# Antibody changes at the surface of archaeal Rpo11

The starting design was an antibody Fv set against a helical stretch of Rpo11, a subunit of archaeal DNA-directed RNA polymerase. All structures and binding effects described here came from calculation, not experiment.

Target sequence: MEINIIKQDKNKIEFEILEEDHTLCNALRKKLWENKDVDVSAYRIEHPLVSEPVMLVEMKKGDPKKALFSAVEGLRKDIKEIGTCFKNVK

Starting design: VH: QVHLQQSGAELLRPGTSVKMSCKASGYTFTDDEIGWTKQRPGHGLEWIGDIDPKNGVTNYNEKFKGKATLTADKSSSTAYMQFSSLTSEDSAIYYCARINFDEDMGFVMDYWGQGTSVTVSS VL: DIILTQDELSNPVTSGESVSISCRSSKSLQSILGFSPLNWFLQRPGQSPQLLIYLNSDRYSGVSDRFSGSGSGTDFTLEISRVKAEDVGVYYCQQRLEDPRTFGGGTKLEIK

The predicted pose of the binder on its target:
């Protein structure tokens, strides 16, 4: 997985996520919506068979890269929690 | 104001168990995790594990699996850590700390208890 | 496990001077987004640790601007300007890039 930044400024980042699909992009988009300082969190895949996903994050205030970092940390915790639940099922 | 009050010093014999407490106040206990850290002279600080009081989910340092057991009681806003099969290597100060999630900082240990001193006599 | 190495300060520091405290990582702490999840804590004598710096360079709320974190990759530095008596203690770096989270061995700051 690789990230290609298309555009960024003080409160906005637009980037391409190489070799990913709707699953990661949607999970990340939803996690970012939990952040009250995020104004826009969206993604698009122009041509699903040939194009990479492009995400847009726009902040009301603060650094979009910090918001992304925190969202990823939150997702990692959610994944660990699910893994623990499956271990306990047995 | 956030405060974590830890239980008092313990003097214990090898091979026994100890259970220490960390009582939280000044915030909603189930909103944040509690992490535990061991401090021994010459060994610095070691992360033991975390517990989420909301659902009881734990995350242990592999080094302490089977040694430490983390629990939390929502009704008393108290987290607990139990150590089993004590040896002189377990003599240390043990800290609890709140692990707050912030959209800008991520997970940070922002408030620490005063520490519980454990001495295992030989 | 990621090992963090902190050097000792050679001599006690003169009050009012600046000091640099190093932290070296056995593995790069550079995230994809360019932030390094490295924290700095101060433990004053007889007290518990307190958070100073998070994400390498950001000061925690209420922390004096005399404290400044910098570095990237494997080499990180905490700068303390105009050192005061209240800065005496042990400084620890901590990484949160991967579990187990680990701390450096600590760097003791003394004033002569």
């Amino acid at each position: 997985m690789e990230i290609n930044i298309i555009k960024q400024d003080k409160n906005k980042i637009e980037f391409e996520i190489l070799e990913e699909d709707h699953t990661l992009c949607n999970a990340l988009r939803k996690k970012l919506w939990e952040n009250k300082d995020v104004d826009v969190s969206a993604y698009r895949i122009e041509h699903p068979l040939v194009s990479e996903p492009v995400m847009l994050v726009e902040m009301k205030k603060g650094d979009p890269k910090k918001a992304l970092f925190s969202a990823v940390e939150g997702l990692r915790k959610d994944i660990k929690e699910i893994g623990t639940c499956f271990k306990n099922v047995k | 104001q956030v405060h974590l009050q830890q239980s008092g010093a313990e003097l214990l014999r090898p091979g026994t168990s100890v259970k220490m407490s960390c009582k939280a106040s000044g915030y909603t206990f189930t909103d944040d995790e509690i992490g535990w850290t061991k401090q021994r002279p010459g060994h610095g600080l070691e992360w033991i594990g975390d517990i989420d009081p909301k659902n009881g989910v734990t995350n242990y340092n592999e080094k302490f699996k089977g040694k430490a057991t983390l629990t939390a009681d929502k009704s008393s806003s108290t987290a607990y850590m139990q150590f089993s099969s004590l040896t002189s290597e377990d003599s240390a100060i043990y800290y609890c700390a709140r692990i707050n999630f912030d959209e800008d900082m991520g997970f940070v240990m922002d408030y620490w208890g005063q520490g519980t001193s454990v001495t295992v006599s030989s | 496990d990621i090992i963090l190495t902190q050097d000792e300060l050679s001599n006690p520091v003169t009050s009012g001077e600046s000091v640099s405290i190093s932290c070296r990582s056995s593995k790069s702490l550079q995230s994809i987004l360019g932030f390094s999840p490295l924290n700095w804590f101060l433990q004053r004598p007889g007290q518990s640790p307190q958070l100073l710096i998070y994400l390498n360079s950001d000061r925690y709320s209420g922390v004096s601007d005399r404290f400044s974190g910098s570095g990237s990759g494997t080499d990180f530095t905490l700068e303390i300007s105009r050192v005061k008596a209240e800065d005496v203690g042990v400084y620890y770096c901590q990484q949160r890039l991967e579990d187990p989270r680990t701390f450096g061995g600590g760097t003791k700051l003394e004033i002569k």

Antibody residues carry H: for the heavy chain or L: for the light chain, numbered sequentially along each chain. Residues without a prefix belong to the target.

CDR-H3 lay across the middle of the site. H:Phe101 rested on Ser70, H:Phe107 on Glu73 and Lys77, and H:Glu103 on Asn35 in a nearby loop, while the CDR's backbone hydrogen-bonded to Ser70 and Glu73. To one side, the light chain covered Ile3, Lys65, Lys66, Leu68 and Phe69, with L:Asp58 salt-bridged to Lys66. To the other, H:Glu33 and H:Asp52 paired with Lys77, L:Asp99 paired with Lys80, and H:Val57 met Thr84. Each candidate was made from the working design, the best up to that point, and compared with it.

1. H:Phe101→Leu, in CDR-H3, came out behind in the prediction. The phenylalanine had lain against Ser70, and with leucine the complex could not be placed reliably. Leucine is hydrophobic too, but it is smaller and branched, so the flat ring may have supplied a fit that hydrophobicity alone could not.

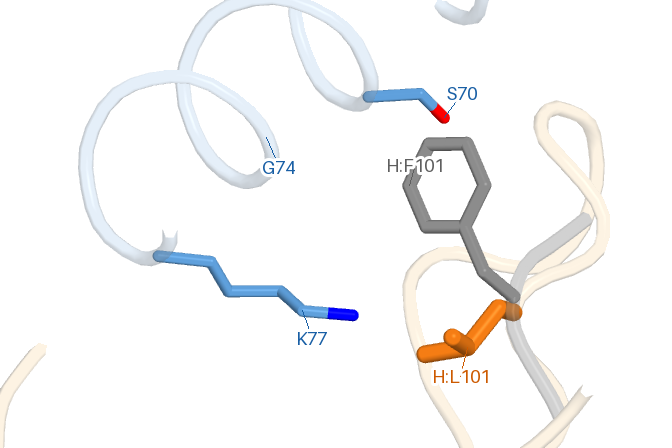
H:Phe101→Leu beside Ser70, Gly74 and Lys77, with the old side chain in gray, the new one in orange and target residues in blue. In every panel, a dashed line is a polar contact in that particular model; the text counts only contacts that most of the models share.

2. H:Glu103→Thr scored below the working design. This CDR-H3 glutamate had leaned on Asn35 and made a backbone hydrogen bond to Ser70. The threonine version gave no dependable pose to inspect. Threonine branches close to the main chain and may have favored a different loop shape.

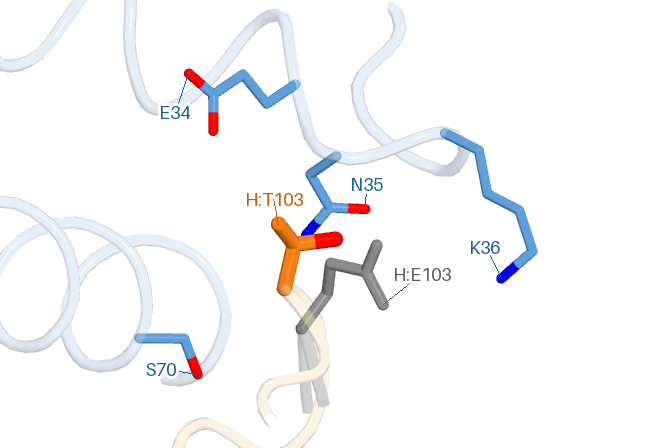
H:Glu103→Thr with target residues Glu34, Asn35, Lys36 and Ser70.

3. With H:Met105→Gln, also in CDR-H3, the antibody was predicted to bind more weakly. Methionine had only grazed Phe69, Ser70 and Glu73, yet a polar side chain of similar length left the binding arrangement uncertain. Such faint contacts do not explain the loss; the methionine may have helped support its own loop.

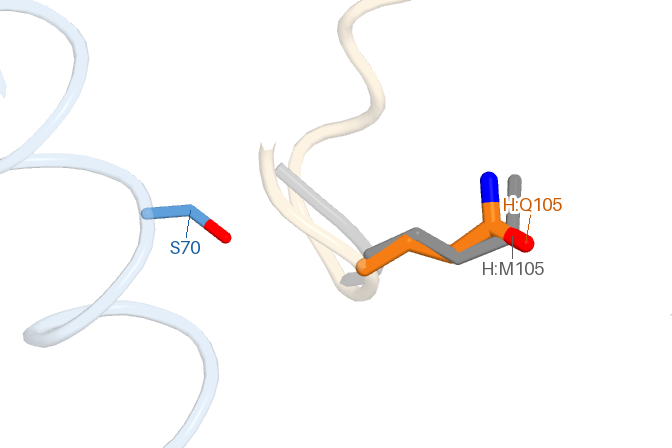
H:Met105→Gln near target Ser70.

4. The candidate carrying H:Phe107→Gln fell behind in the prediction. The CDR-H3 ring had covered Glu73 and Lys77 while its backbone bonded to Glu73, and no trustworthy pose emerged with glutamine. Both target residues have nonpolar stems beneath their charged tips, which probably suited a broad ring better than a flexible amide.

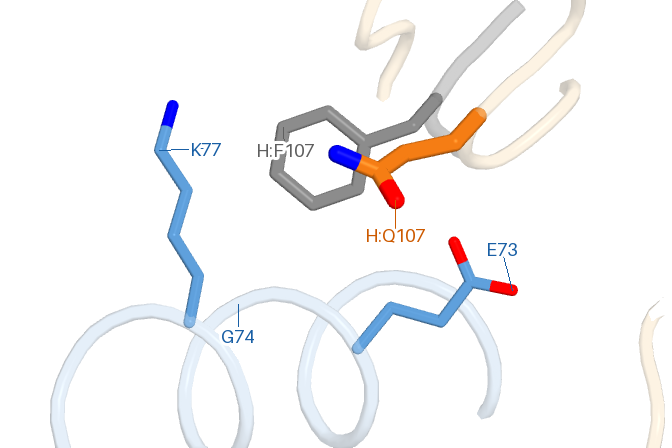
H:Phe107→Gln alongside Glu73, Gly74 and Lys77 of the target.

5. H:Asn59→Asp in CDR-H2 and L:Pro37→His in CDR-L1 together scored about level with the working design, and neither was kept. Aspartate remained at the fringe of Lys80 without forming a salt bridge, and histidine sat on Phe69 as proline had. Elsewhere, L:Phe35 reached Phe69, while H:Glu103 came close to the similarly charged Asp37. These small shifts may have offset one another.

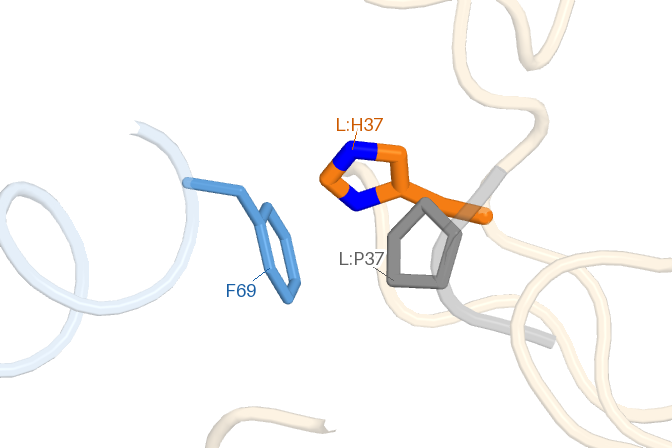
L:Pro37→His next to target Phe69.

6. H:Phe107→Ala was predicted to bind more weakly. Cutting the side chain to a methyl group removed the ring that had covered Glu73 and Lys77, and the pose became unreliable. Together with the glutamine result, this suggested that the position needed a substantial nonpolar surface.

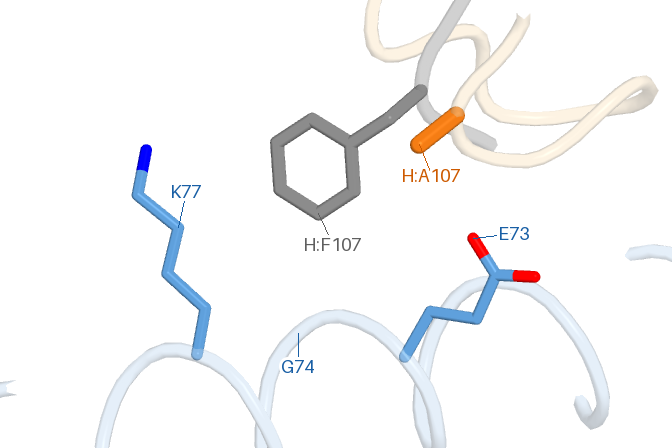
H:Phe107→Ala with target residues Glu73, Gly74 and Lys77.

7. Pairing L:Phe35→Gly in CDR-L1 with L:Arg96→Lys in CDR-L3 left the prediction essentially unchanged, so the working design stayed. Glycine gave up the ring's contact with Lys65 and Lys66, but lysine formed a salt bridge with Glu73, which arginine had only brushed. H:Asp104 also settled against Lys66, and H:Glu103 approached Asp37. Gains may have balanced losses, so this did not show that the ring was dispensable.

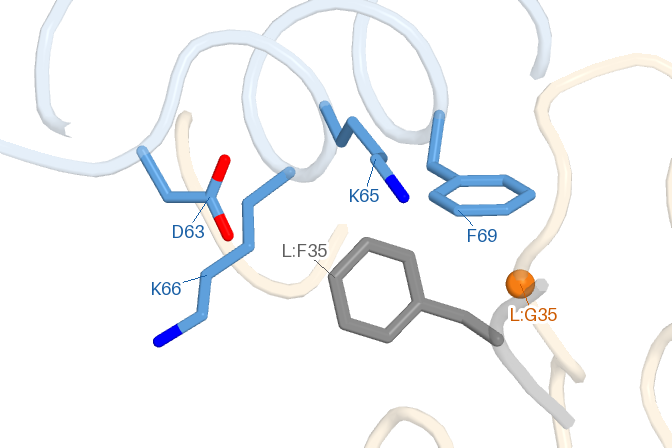
L:Phe35→Gly near Asp63, Lys65, Lys66 and Phe69 of the target.

8. L:Ile32→Phe, in CDR-L1, came out ahead in the prediction and became part of the working design. Isoleucine had reached only Ile3, whereas phenylalanine spread over Met1, Ile3, Leu68, Phe69 and Val72. L:Leu33 shifted from Phe69 toward Ile3 and Lys65, L:Pro37 eased off Phe69, and H:Glu33 lost its salt bridge to Lys77. Covering more of the hydrophobic patch between strand and helix apparently outweighed those losses.

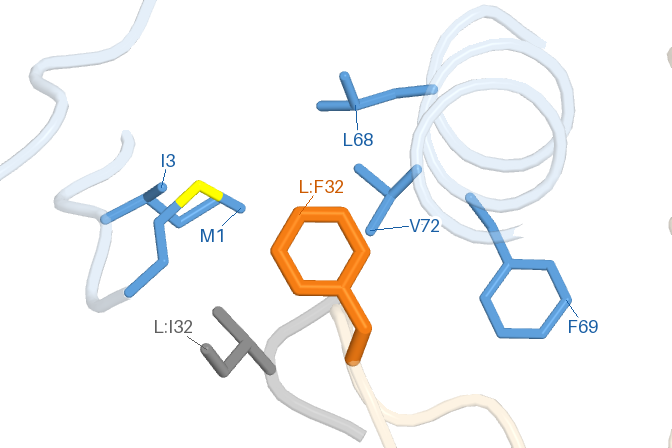
L:Ile32→Phe among target residues Met1, Ile3, Leu68, Phe69 and Val72.

9. H:Asn55→Gln scored far below the new working design. The CDR-H2 asparagine had hydrogen-bonded to Glu81, but glutamine, the same amide on a longer stem, hardly met it. H:Asp52 also slipped off Glu81, and L:Phe32 off Leu68 and Phe69. Added salt bridges to Lys77 and Glu73 did not compensate, suggesting that the hydrogen bond depended on an exact reach.

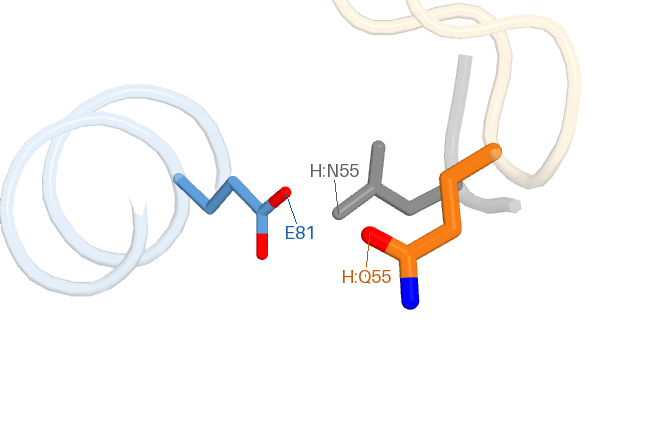
H:Asn55→Gln beside target Glu81.

10. H:Gly106→Leu in CDR-H3, combined with L:Phe32→Leu, came out far behind in the prediction, and no clear pose remained. Glycine had bonded to Ser70 through its backbone, a close approach that a bulky side chain could obstruct. Leucine at L:32 also offered less surface to the patch around Ile3. Either change, or both, could have been responsible.

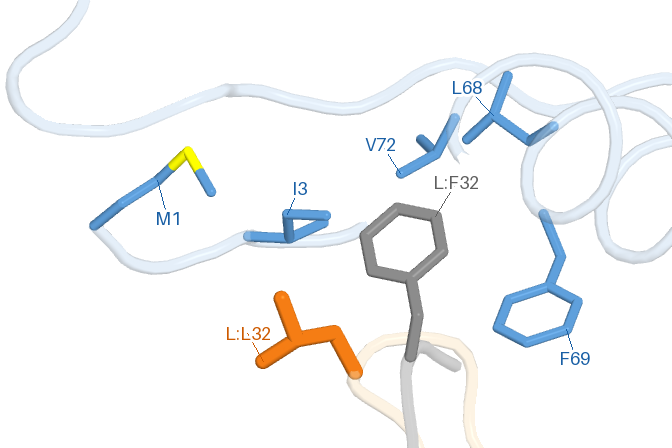
L:Phe32→Leu with Met1, Ile3, Leu68, Phe69 and Val72 of the target.

11. With H:Phe107→Glu, predicted binding was weaker. The ring's coverage of Glu73, Gly74 and Lys77 gave way to just a backbone hydrogen bond with Glu73, and the new acid did not pair with Lys77. That lysine exchanged H:Asp52 for H:Glu33 as its salt-bridge partner, and L:Arg96 paired with Glu73. As with glutamine and alanine, lost packing was the likely cost.

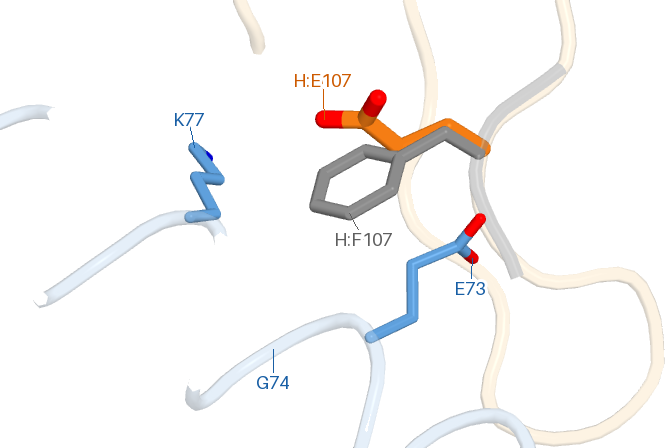
H:Phe107→Glu near target residues Glu73, Gly74 and Lys77.

12. L:Leu33→Trp, in CDR-L1, was predicted to bind much more weakly. Tryptophan kept leucine's contacts with Lys65 and Leu68 and reached Phe69 and Val72, but left Ile3. Across the interface, H:Asp52 and H:Val57 drew away from Glu81. The large ring may have shifted the whole antibody, so touching more residues locally did not mean a better fit.

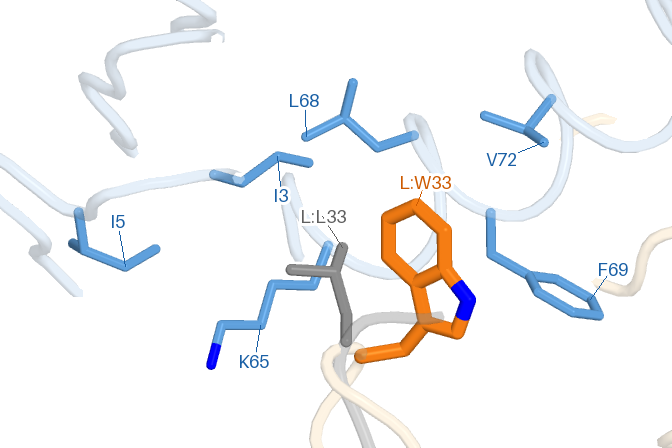
L:Leu33→Trp among Ile3, Ile5, Lys65, Leu68, Phe69 and Val72 of the target.

13. The candidate with L:Leu33→Thr scored below the working design. The smaller, more polar threonine met Leu68 and Phe69 but lost Ile3 and Lys65. H:Phe107 also left Gly74, though it regained its backbone bond to Glu73. Both replacements at L:33 had given up Ile3, which suggested that leucine's size and shape suited this spot.

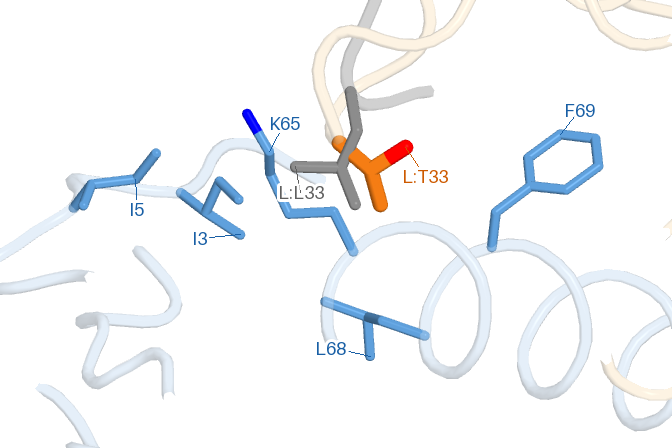
L:Leu33→Thr with target residues Ile3, Ile5, Lys65, Leu68 and Phe69.

14. H:Phe101→Ser fell far behind in the prediction. In the working design the ring lay over Ser70 and Gly74; with serine, the antibody's placement was uncertain. A helical glycine leaves a shallow hollow that a ring can cover, which serine, and leucine before it, probably filled less well.

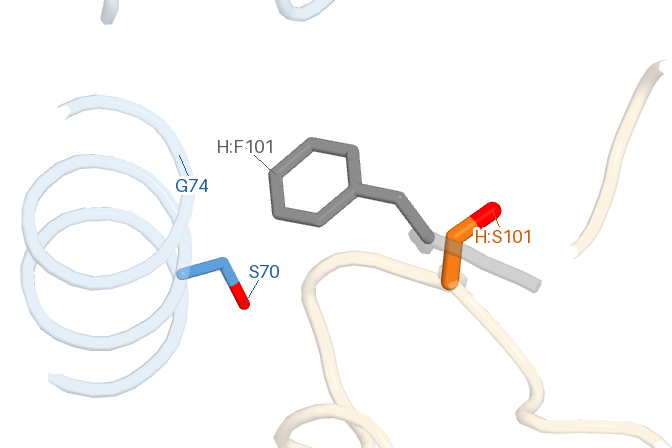
H:Phe101→Ser beside target Ser70 and Gly74.

15. H:Asp104→Asn, in CDR-H3, was predicted to bind more tightly and was carried forward. Aspartate had only skimmed Lys66 and Ser70, while asparagine hydrogen-bonded to Asn35 and Asp37. New backbone bonds also joined H:Glu103 to Asn35 and H:Met105 to Ser70. The change kept the side chain's size but removed a negative charge and added a hydrogen-bond donor, which probably let it approach the acidic Asp37.

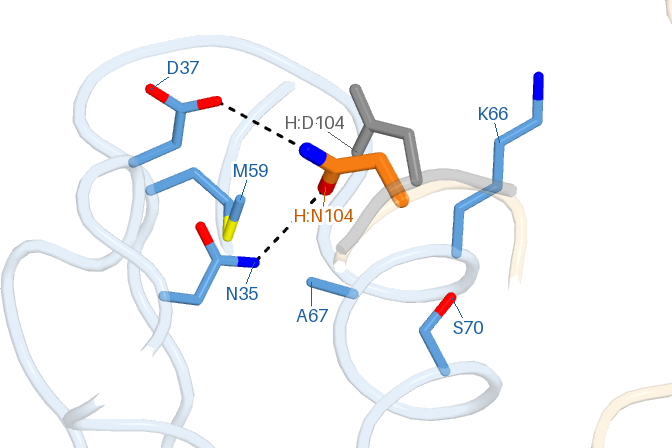
H:Asp104→Asn near Asn35, Asp37, Met59, Lys66, Ala67 and Ser70 of the target.

16. H:Glu103→Pro, together with L:Ser31→Asp in CDR-L1, scored above the working design, and both were kept. Proline preserved the backbone bonds to Asn35 and Ser70 and still rested on Asn35, while aspartate, like serine, only grazed Phe69. L:Leu33 gained a backbone bond to Lys65 and contact with Phe69; L:Phe32 left Leu68 and Phe69, and H:Asp102 lost its bond to Ser70. Proline may have steadied a useful loop shape that threonine could not, but neither change was tested alone.

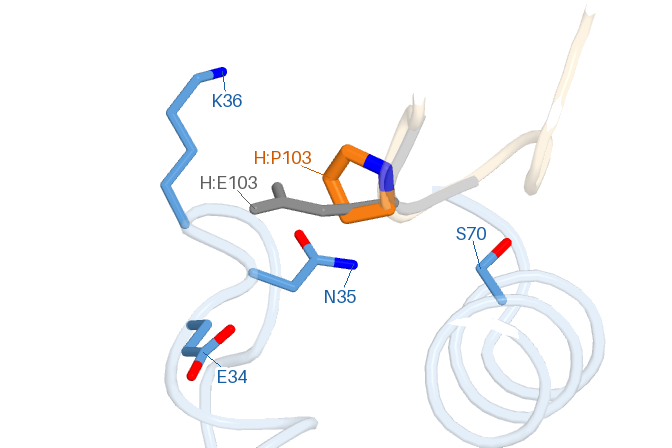
H:Glu103→Pro alongside target residues Glu34, Asn35, Lys36 and Ser70.

17. With H:Phe101→Asn and the CDR-L2 change L:Leu55→Ile, the antibody was predicted to bind far more weakly, and its pose could not be trusted. Asparagine removed the ring over Ser70 and Gly74, while isoleucine moved the branch point of a side chain that had rested on Phe69. Earlier results made the lost ring a plausible cause, leaving the effect of isoleucine unknown.

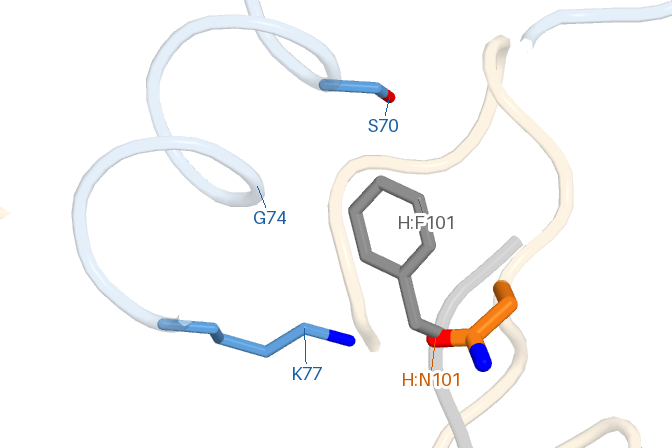
H:Phe101→Asn with Ser70, Gly74 and Lys77 of the target.

18. H:Phe101→Pro with L:Pro37→Ile came out far behind in the prediction. Isoleucine pressed on Phe69 more fully than proline had, and H:Pro103 settled onto Ser70, but the proline at H:101 made no lasting contact with the target. H:Glu33 also came off Lys77, and H:Asn55 lost its bond to Glu81. The result fitted a need for the ring at H:101, although the two changes could not be separated.

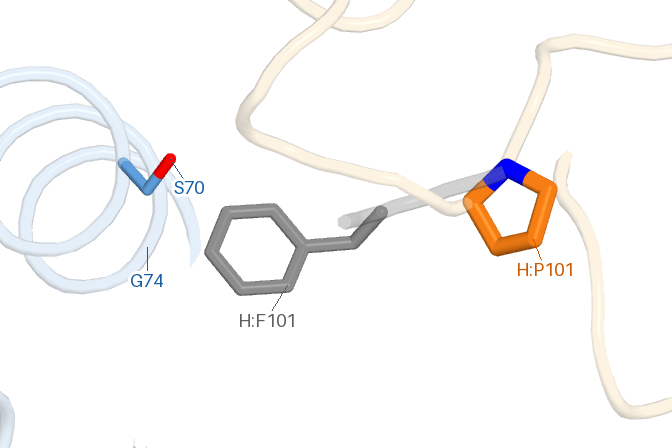
H:Phe101→Pro near target Ser70 and Gly74.

The best design overall was candidate 16, which carried L:Ile32→Phe, H:Asp104→Asn, H:Glu103→Pro and L:Ser31→Asp. It scored far above the starting design, with moderate confidence in its predicted interface.

Final design: VH: QVHLQQSGAELLRPGTSVKMSCKASGYTFTDDEIGWTKQRPGHGLEWIGDIDPKNGVTNYNEKFKGKATLTADKSSSTAYMQFSSLTSEDSAIYYCARINFDPNMGFVMDYWGQGTSVTVSS VL: DIILTQDELSNPVTSGESVSISCRSSKSLQDFLGFSPLNWFLQRPGQSPQLLIYLNSDRYSGVSDRFSGSGSGTDFTLEISRVKAEDVGVYYCQQRLEDPRTFGGGTKLEIK

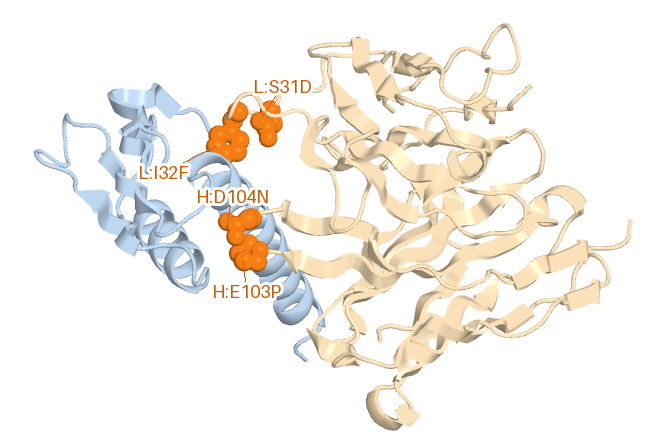
The whole final complex, with the target in pale blue, the antibody in pale orange and side chains that differ from the start as orange spheres.

For this target, the predictions favored aromatic rings laid along the helix: H:Phe101 over Ser70 and Gly74, and H:Phe107 over Glu73, Gly74 and Lys77. Between them, they favored a loop whose backbone could bond to Ser70, retaining H:Met105 and placing a neutral amide at H:104 toward Asn35 and Asp37. Proline at H:103 and glycine at H:106 belonged to that loop, though the evidence for each came from paired changes.

At the hydrophobic end, the predictions favored phenylalanine at L:32 against Met1, Ile3 and Val72, with a medium-sized leucine beside it at L:33. At the polar end, they favored the short asparagine at H:55 for Glu81. The salt bridges from H:Asp52 to Lys77 and L:Asp58 to Lys66 remained in the final model but were never tested directly.

The changes to avoid, by these predictions, were replacing either CDR-H3 ring, enlarging or shrinking L:33, lengthening H:55, and leaving an acid at H:104 near Asp37. New salt bridges elsewhere did not make up for lost packing or a lost hydrogen bond.